# Reading an antibody interface, one substitution at a time

The target was the delta subunit of a putative methyl-viologen-reducing hydrogenase from Carboxydothermus, and the binder was an antibody Fv.

Target sequence: MTAKILIYQCSYCSYLTFDLLSQYKISLPDNIVLTDLPCTGTISVNMLLEAVENGFEKVFVLGGTGNDCRFLKGSQRAQKRVEEAVKILKEIGYDRATIAFYGLKPGDVDSLKNILSTI

Starting heavy and light chains: VH: QVQLVQSGAEVKKPGSSVKVSCKASGGFSNIRSINWVRQAPGQGLEWMGGILLIYGYINYAQKFQGRVTITADKSTSTAYMELSSLRSEDTAVYYCARVPKSRRGDPPGMDVWGQGTTVTVSS VL: QSVLTQPPSASGTPGQRVTISCSGSSSNIGIDAVNWYQQLPGTAPKLLIYDNNKRPSGVPDRFSGSKSGTSASLAISGLQSEDEADYYCAATSLLGTITVFGGGIKLTVL

The two are predicted to dock like this:
Amino acid sequence: MTAKILIYQCSYCSYLTFDLLSQYKISLPDNIVLTDLPCTGTISVNMLLEAVENGFEKVFVLGGTGNDCRFLKGSQRAQKRVEEAVKILKEIGYDRATIAFYGLKPGDVDSLKNILSTI
Amino acid sequence: QVQLVQSGAEVKKPGSSVKVSCKASGGFSNIRSINWVRQAPGQGLEWMGGILLIYGYINYAQKFQGRVTITADKSTSTAYMELSSLRSEDTAVYYCARVPKSRRGDPPGMDVWGQGTTVTVSS
Amino acid sequence: QSVLTQPPSASGTPGQRVTISCSGSSSNIGIDAVNWYQQLPGTAPKLLIYDNNKRPSGVPDRFSGSKSGTSASLAISGLQSEDEADYYCAATSLLGTITVFGGGIKLTVL
């Protein structure tokens, strides 16, 4: 049985890249659940922990890079919350789930392909 | 050696609230979560809610959502469960129980239980 | 009504092997670890099996657990009179903050 994967993506930062990926006829594997957020800065530690409790073995947040002003704050907050969730899992000794953040520039199809191939 | 020591028995009127305490004698350091479980006379075990101590992440059973509040005070190593709008069917023994931290990532069960607190709701 | 289904009672004779069943769904037993609790009259429950088939220190090896799909079983070999108790299956979430119980089964030793 393949691992259940949840991806939270920023509508402004990565949706164009997914649209370009579709244009190149690259489909998402069936074990990936993709969830759009208007800003990844709305992700809470509770949301990440709840995903793990719902059986997702991998929970990824795709945000923007750290140089854009509006998306910078949202992505930085999302990354900090991912780091906090990772610390919580480590503290309780649970190692059967992965929570990670990936920064993605708009239109960077090569990086997205690489992320999708390695997860 | 961890012991969970609960507050004493309570007799309450319908419509009131009860708050049960659960003190961890060895502190919270080896506790992942505290869960609250009740048992009405002659009935089975009923989970009410649980709290992840390091972060305060809380889940409540749907049946009790809106009436139950679970909290923890790290400075006194004490967890609390408060049930409001009491009814006669809330008469039960209320237990707290720990889920310990795991060294190998294994999901542990509730290995230490409090002695139970009898709450009687009568007019 | 309990979330997990157990038969209401079971019986056996000393020395025999008894198997107690527990039925759930893909949303609980299917993804969560199964635990078993023993409850003697007038006492708090005692953890008997955790993580499907593991025994805490002090629990005799005649108690064993297993899980298959959305169902779980507790087996007691070499049944003794002291095993007469209520037994509950439970499924506990990965973070330990959600638990669902079976309705309990009264085991009688004849």

The site spanned two helical stretches of the target, roughly Val45 to Asn54 and Glu84 to Ile92, and the loop from Gly93 to Arg96. It mixed hydrophobic side chains with charged ones. Residues are numbered sequentially along each chain, without an antibody numbering scheme. Every structure and binding effect described here was predicted by a model, and none is an experimental result.

## Around the CDR3 loops and CDR-H1

Round 1 made light G96E in the starting design, and predicted affinity was much lower. Light Gly96, in CDR-L3, had only grazed target Glu53, and with glutamate there the antibody could not be placed reliably. The new side chain may have crowded the loop or been repelled by the target's nearby acid. The start remained the running best.

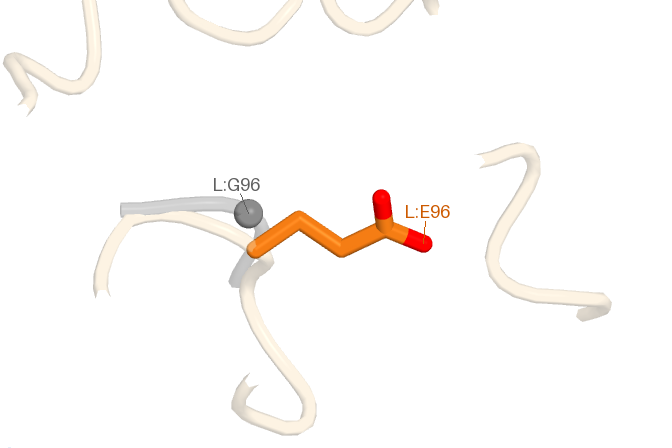
Light G96E, with the old side chain gray and the new one orange; target residues, blue in close-ups, were too distant to draw here. Only one of the repeated predictions is pictured each time, with dashes for its possible hydrogen bonds; a bond that most other predictions lack is treated as absent in the text.

Heavy P107E, in round 2, left predicted affinity about the same. The CDR-H3 proline had rested against target Arg96. Glutamate formed a salt bridge with that arginine and touched target Tyr94, but also sat near the negative charge of target Asp95, so attraction and repulsion may have cancelled. Meanwhile, target Gly93 lost a hydrogen bond with heavy Gly105 and gained one with heavy Ser102. Proline was kept.

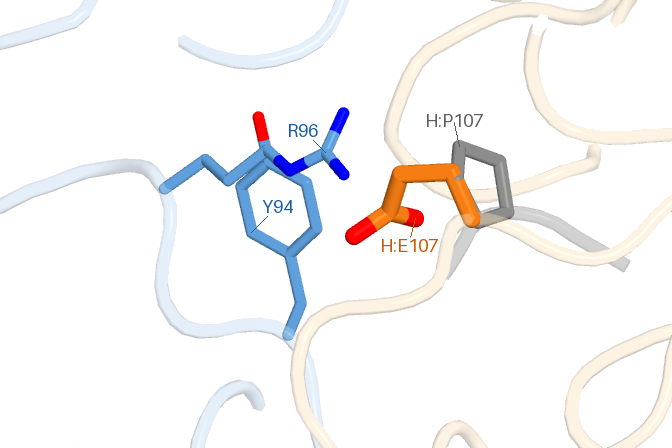
Heavy P107E with target Tyr94 and Arg96.

In round 3, heavy R32E gave far lower predicted affinity and was dropped. This CDR-H1 arginine had lain against target Ile92 and hydrogen-bonded to its backbone. The variant yielded no dependable bound structure, but glutamate is shorter and cannot donate a hydrogen bond to a backbone carbonyl, which could account for the loss.

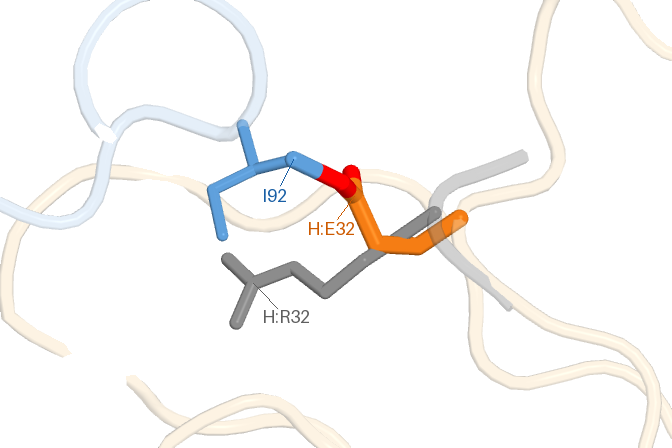
Heavy R32E with target Ile92.

Round 4 tried heavy R104W, and predicted affinity was lower. The CDR-H3 arginine had made only glancing contact with target Gly93 and Asp95, and the tryptophan variant's position on the target was uncertain. A positive charge near the aspartate may have helped, or the rigid ring may have been hard to fit. Arginine stayed.

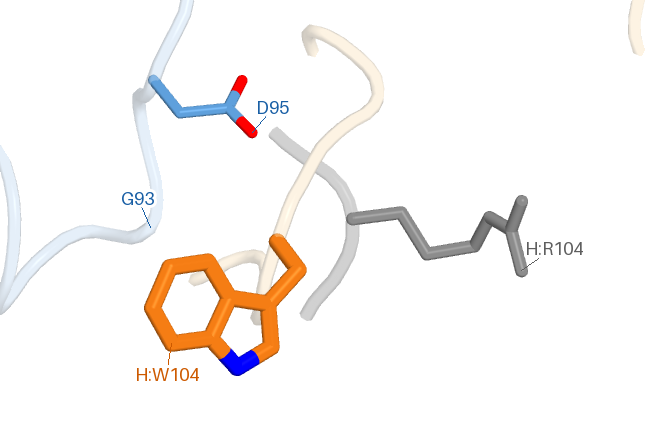
Heavy R104W with target Gly93 and Asp95.

## CDR-H2 and the target helices

With heavy Y55R in round 5, predicted affinity was essentially unchanged. Tyrosine had nestled against target Val45, Leu49 and Ile88, a hydrophobic patch spanning both helices. Arginine maintained those contacts and added a hydrogen bond to target Asn46. Its long carbon stem probably stood in for the ring, but the extra bond brought no evident advantage, and tyrosine was retained.

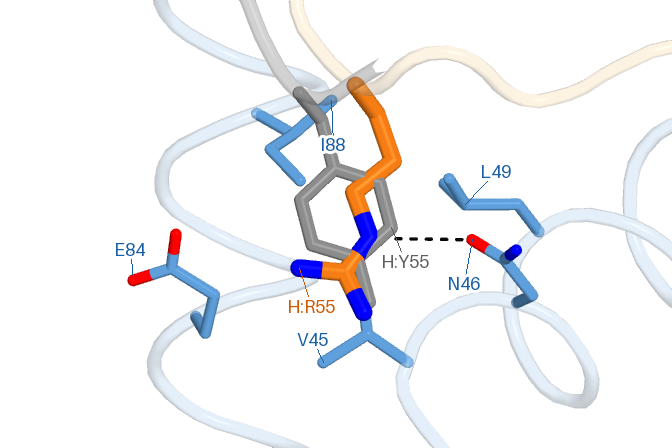
Heavy Y55R with target Val45, Asn46, Leu49, Glu84 and Ile88.

Heavy N59V lowered predicted affinity in round 6 and was set aside. Asparagine had just brushed target Glu53, and the valine variant gave no trustworthy complex, so the contacts explained little. A polar amide may simply suit this acidic neighbourhood better than a branched hydrocarbon.

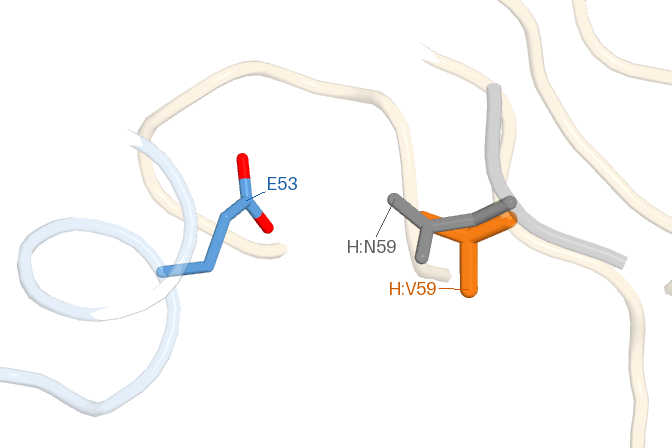
Heavy N59V with target Glu53.

Round 7 introduced heavy Y57L, and predicted affinity was higher. Tyrosine had sat against target Asn46, Leu49 and Glu53; leucine kept the first two and met target Glu50 in place of Glu53. Its neighbours also gained contacts. Heavy Tyr55 now leaned on target Asn46 and hydrogen-bonded to its backbone, while heavy Asn59 hydrogen-bonded to target Glu50. Removing the bulky ring plausibly let the loop settle closer to the helix. This variant became the running best.

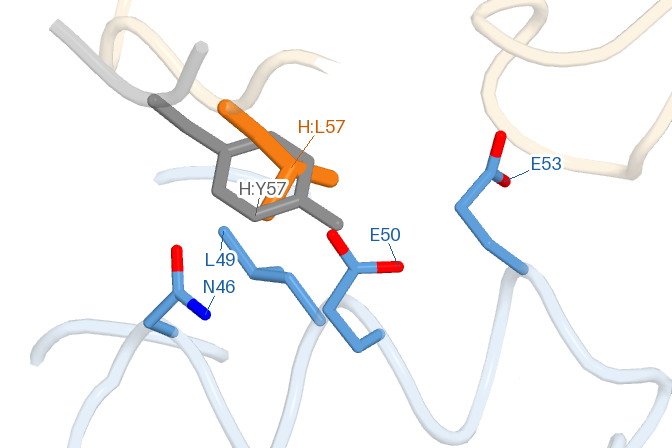
Heavy Y57L with target Asn46, Leu49, Glu50 and Glu53.

## The light-chain loops

Light L94P, added in round 8, raised predicted affinity. In CDR-L3, leucine had contacted target Val52 and Tyr94. Proline held on to both and also pressed against target Glu53. Because its ring restricts the backbone, it may have steadied the loop in a suitable shape while still offering a nonpolar surface. It joined heavy Y57L in the running best.

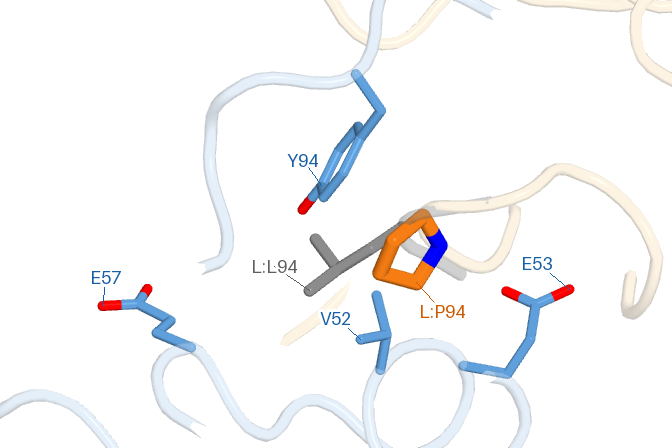
Light L94P with target Val52, Glu53, Glu57 and Tyr94.

Round 9 reversed a charge with light D51K, and predicted affinity held about level. The CDR-L2 aspartate had formed a salt bridge with target Arg96, whereas lysine found no lasting partner. Target Arg96 also lost its contact with heavy Pro107, but was no longer close to the positive charge of light Lys54. Relief of that repulsion may have offset the losses. The substitution was not carried forward.

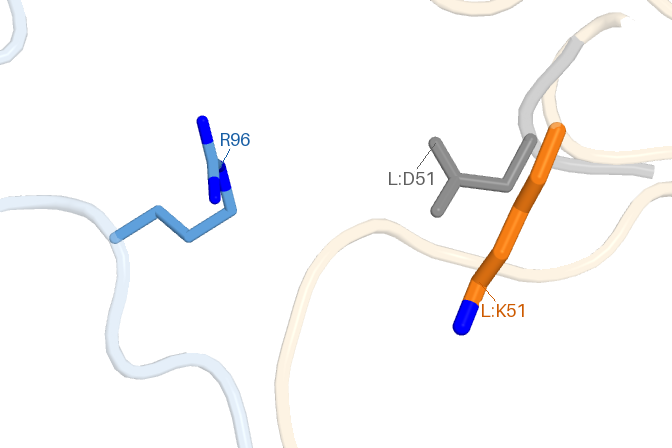
Light D51K with target Arg96.

At the same position, light D51Y in round 10 produced no clear change in predicted affinity. Tyrosine replaced the salt bridge by lying against target Arg96 and hydrogen-bonding to it, and the close approach between that arginine and light Lys54 again disappeared. Acidic, basic and aromatic residues had now fared alike, suggesting that the salt bridge contributed little on balance. Aspartate remained.

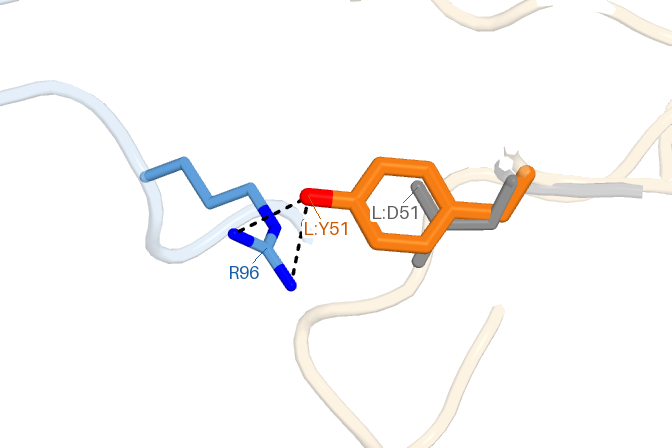
Light D51Y with target Arg96.

After light D32Y in round 11, predicted affinity was higher. The CDR-L1 aspartate had made no consistent contact with the target. Tyrosine reached the backbone of target Glu53 with a hydrogen bond, and neighbouring light Ile31 came to rest against target Gly55, although light Leu95 lost contact with target Tyr94. Longer reach may explain the gain, perhaps helped by removing a negative charge near an acidic surface. The running best took on this substitution.

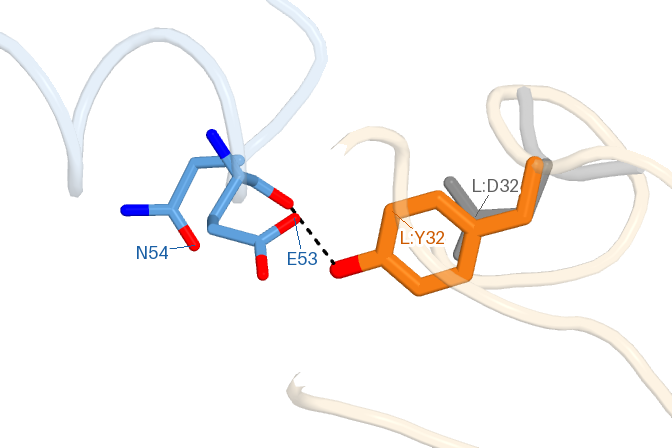
Light D32Y with target Glu53 and Asn54.

## Along the target from Asn46 to Gly55

Round 12 made heavy L57S, with about the same predicted affinity. Leucine had fitted against target Asn46, Leu49 and Glu50, while serine only skimmed Asn46 and Glu50. Heavy Leu52 lost contact with target Ile92, and heavy Tyr55 and Ser102 lost their hydrogen bonds to the backbones of target Asn46 and Gly93, respectively. That these losses cost so little suggested that round 7 owed more to removing tyrosine than to leucine's own contacts. The running best kept leucine.

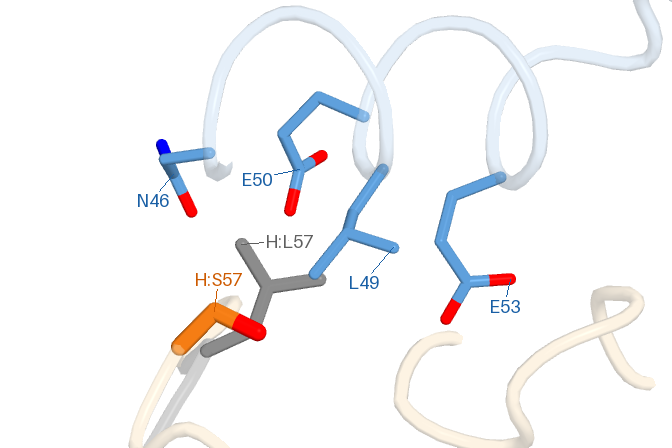
Heavy L57S with target Asn46, Leu49, Glu50 and Glu53.

Light P94L restored the starting residue in round 13, and predicted affinity was lower. Leucine still touched target Val52 and Tyr94, but exchanged proline's close fit against target Glu53 for a backbone hydrogen bond. Light Ile98 gained contact with that glutamate, while heavy Leu52 parted from target Ile92. The result agreed with round 8 and was consistent with a benefit from a more constrained loop. Proline stayed.

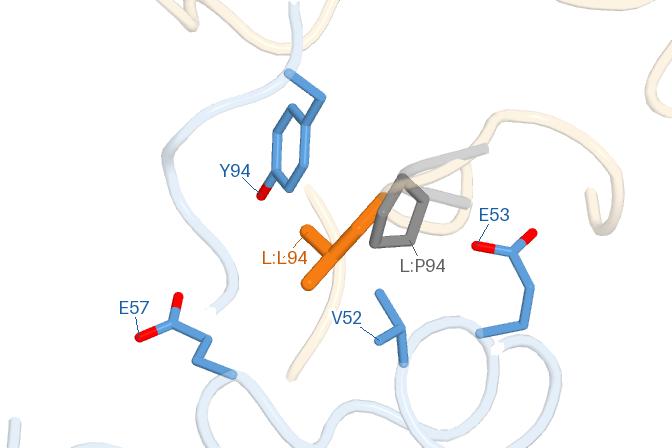
Light P94L with target Val52, Glu53, Glu57 and Tyr94.

In round 14, light I31T made no appreciable difference to predicted affinity. Isoleucine had lain against target Gly55, and the smaller, more polar threonine made only faint contact with target Asn54 and Gly55. The isoleucine contact gained in round 11 therefore seemed dispensable. The running best was left as it was.

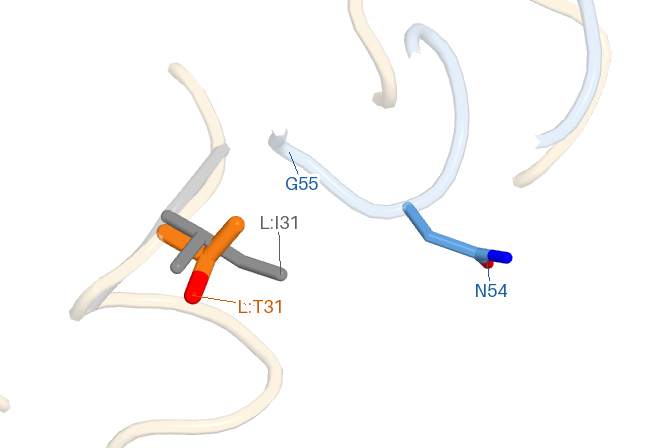
Light I31T with target Asn54 and Gly55.

## The interface as a whole

The overall best was the design from round 11, carrying heavy Y57L, light L94P and light D32Y. Its predicted affinity was much higher than that of the start, and its interface was modelled with confidence.

Final heavy and light chains: VH: QVQLVQSGAEVKKPGSSVKVSCKASGGFSNIRSINWVRQAPGQGLEWMGGILLIYGLINYAQKFQGRVTITADKSTSTAYMELSSLRSEDTAVYYCARVPKSRRGDPPGMDVWGQGTTVTVSS VL: QSVLTQPPSASGTPGQRVTISCSGSSSNIGIYAVNWYQQLPGTAPKLLIYDNNKRPSGVPDRFSGSKSGTSASLAISGLQSEDEADYYCAATSPLGTITVFGGGIKLTVL

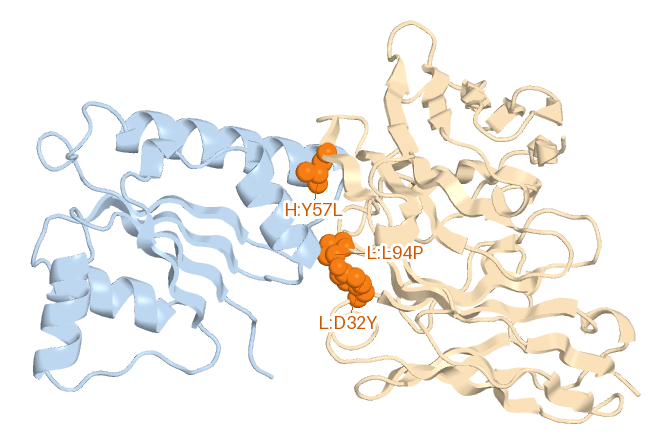
The final complex, with the target pale blue, the binder pale orange and the side chains that differ from the start shown as orange spheres.

The predictions favored a binder that covered the target's hydrophobic helix faces and supplied hydrogen bonds around them. Heavy Leu52, Ile54 and Tyr55 provided nonpolar surface for target Val45, Leu49, Ile88 and Ile92, with arginine an acceptable substitute at heavy 55. Heavy Arg32 offered a long hydrogen-bond donor to the backbone of target Ile92. Heavy Lys101 paired with target Glu91, and heavy Ser102 and Gly105 bonded to the adjoining target backbone, though none of these three was varied.

Around target Glu50 and Glu53, the predictions favored a side chain smaller than tyrosine at heavy 57, polar asparagine at heavy 59, proline at light 94 and the reach of tyrosine at light 32. Light Ser93, Leu95, Gly96 and Thr97 surrounded target Glu53 with side-chain and backbone hydrogen bonds. Light 31, light 51 and heavy 107 tolerated the alternatives tried.

The substitutions most strongly disfavored were glutamate at light 96 and at heavy 32, followed by tryptophan at heavy 104 and valine at heavy 59. Three of these replaced residues that had scarcely met the target at the start, so sparse contact alone was a poor sign that a position was free to change.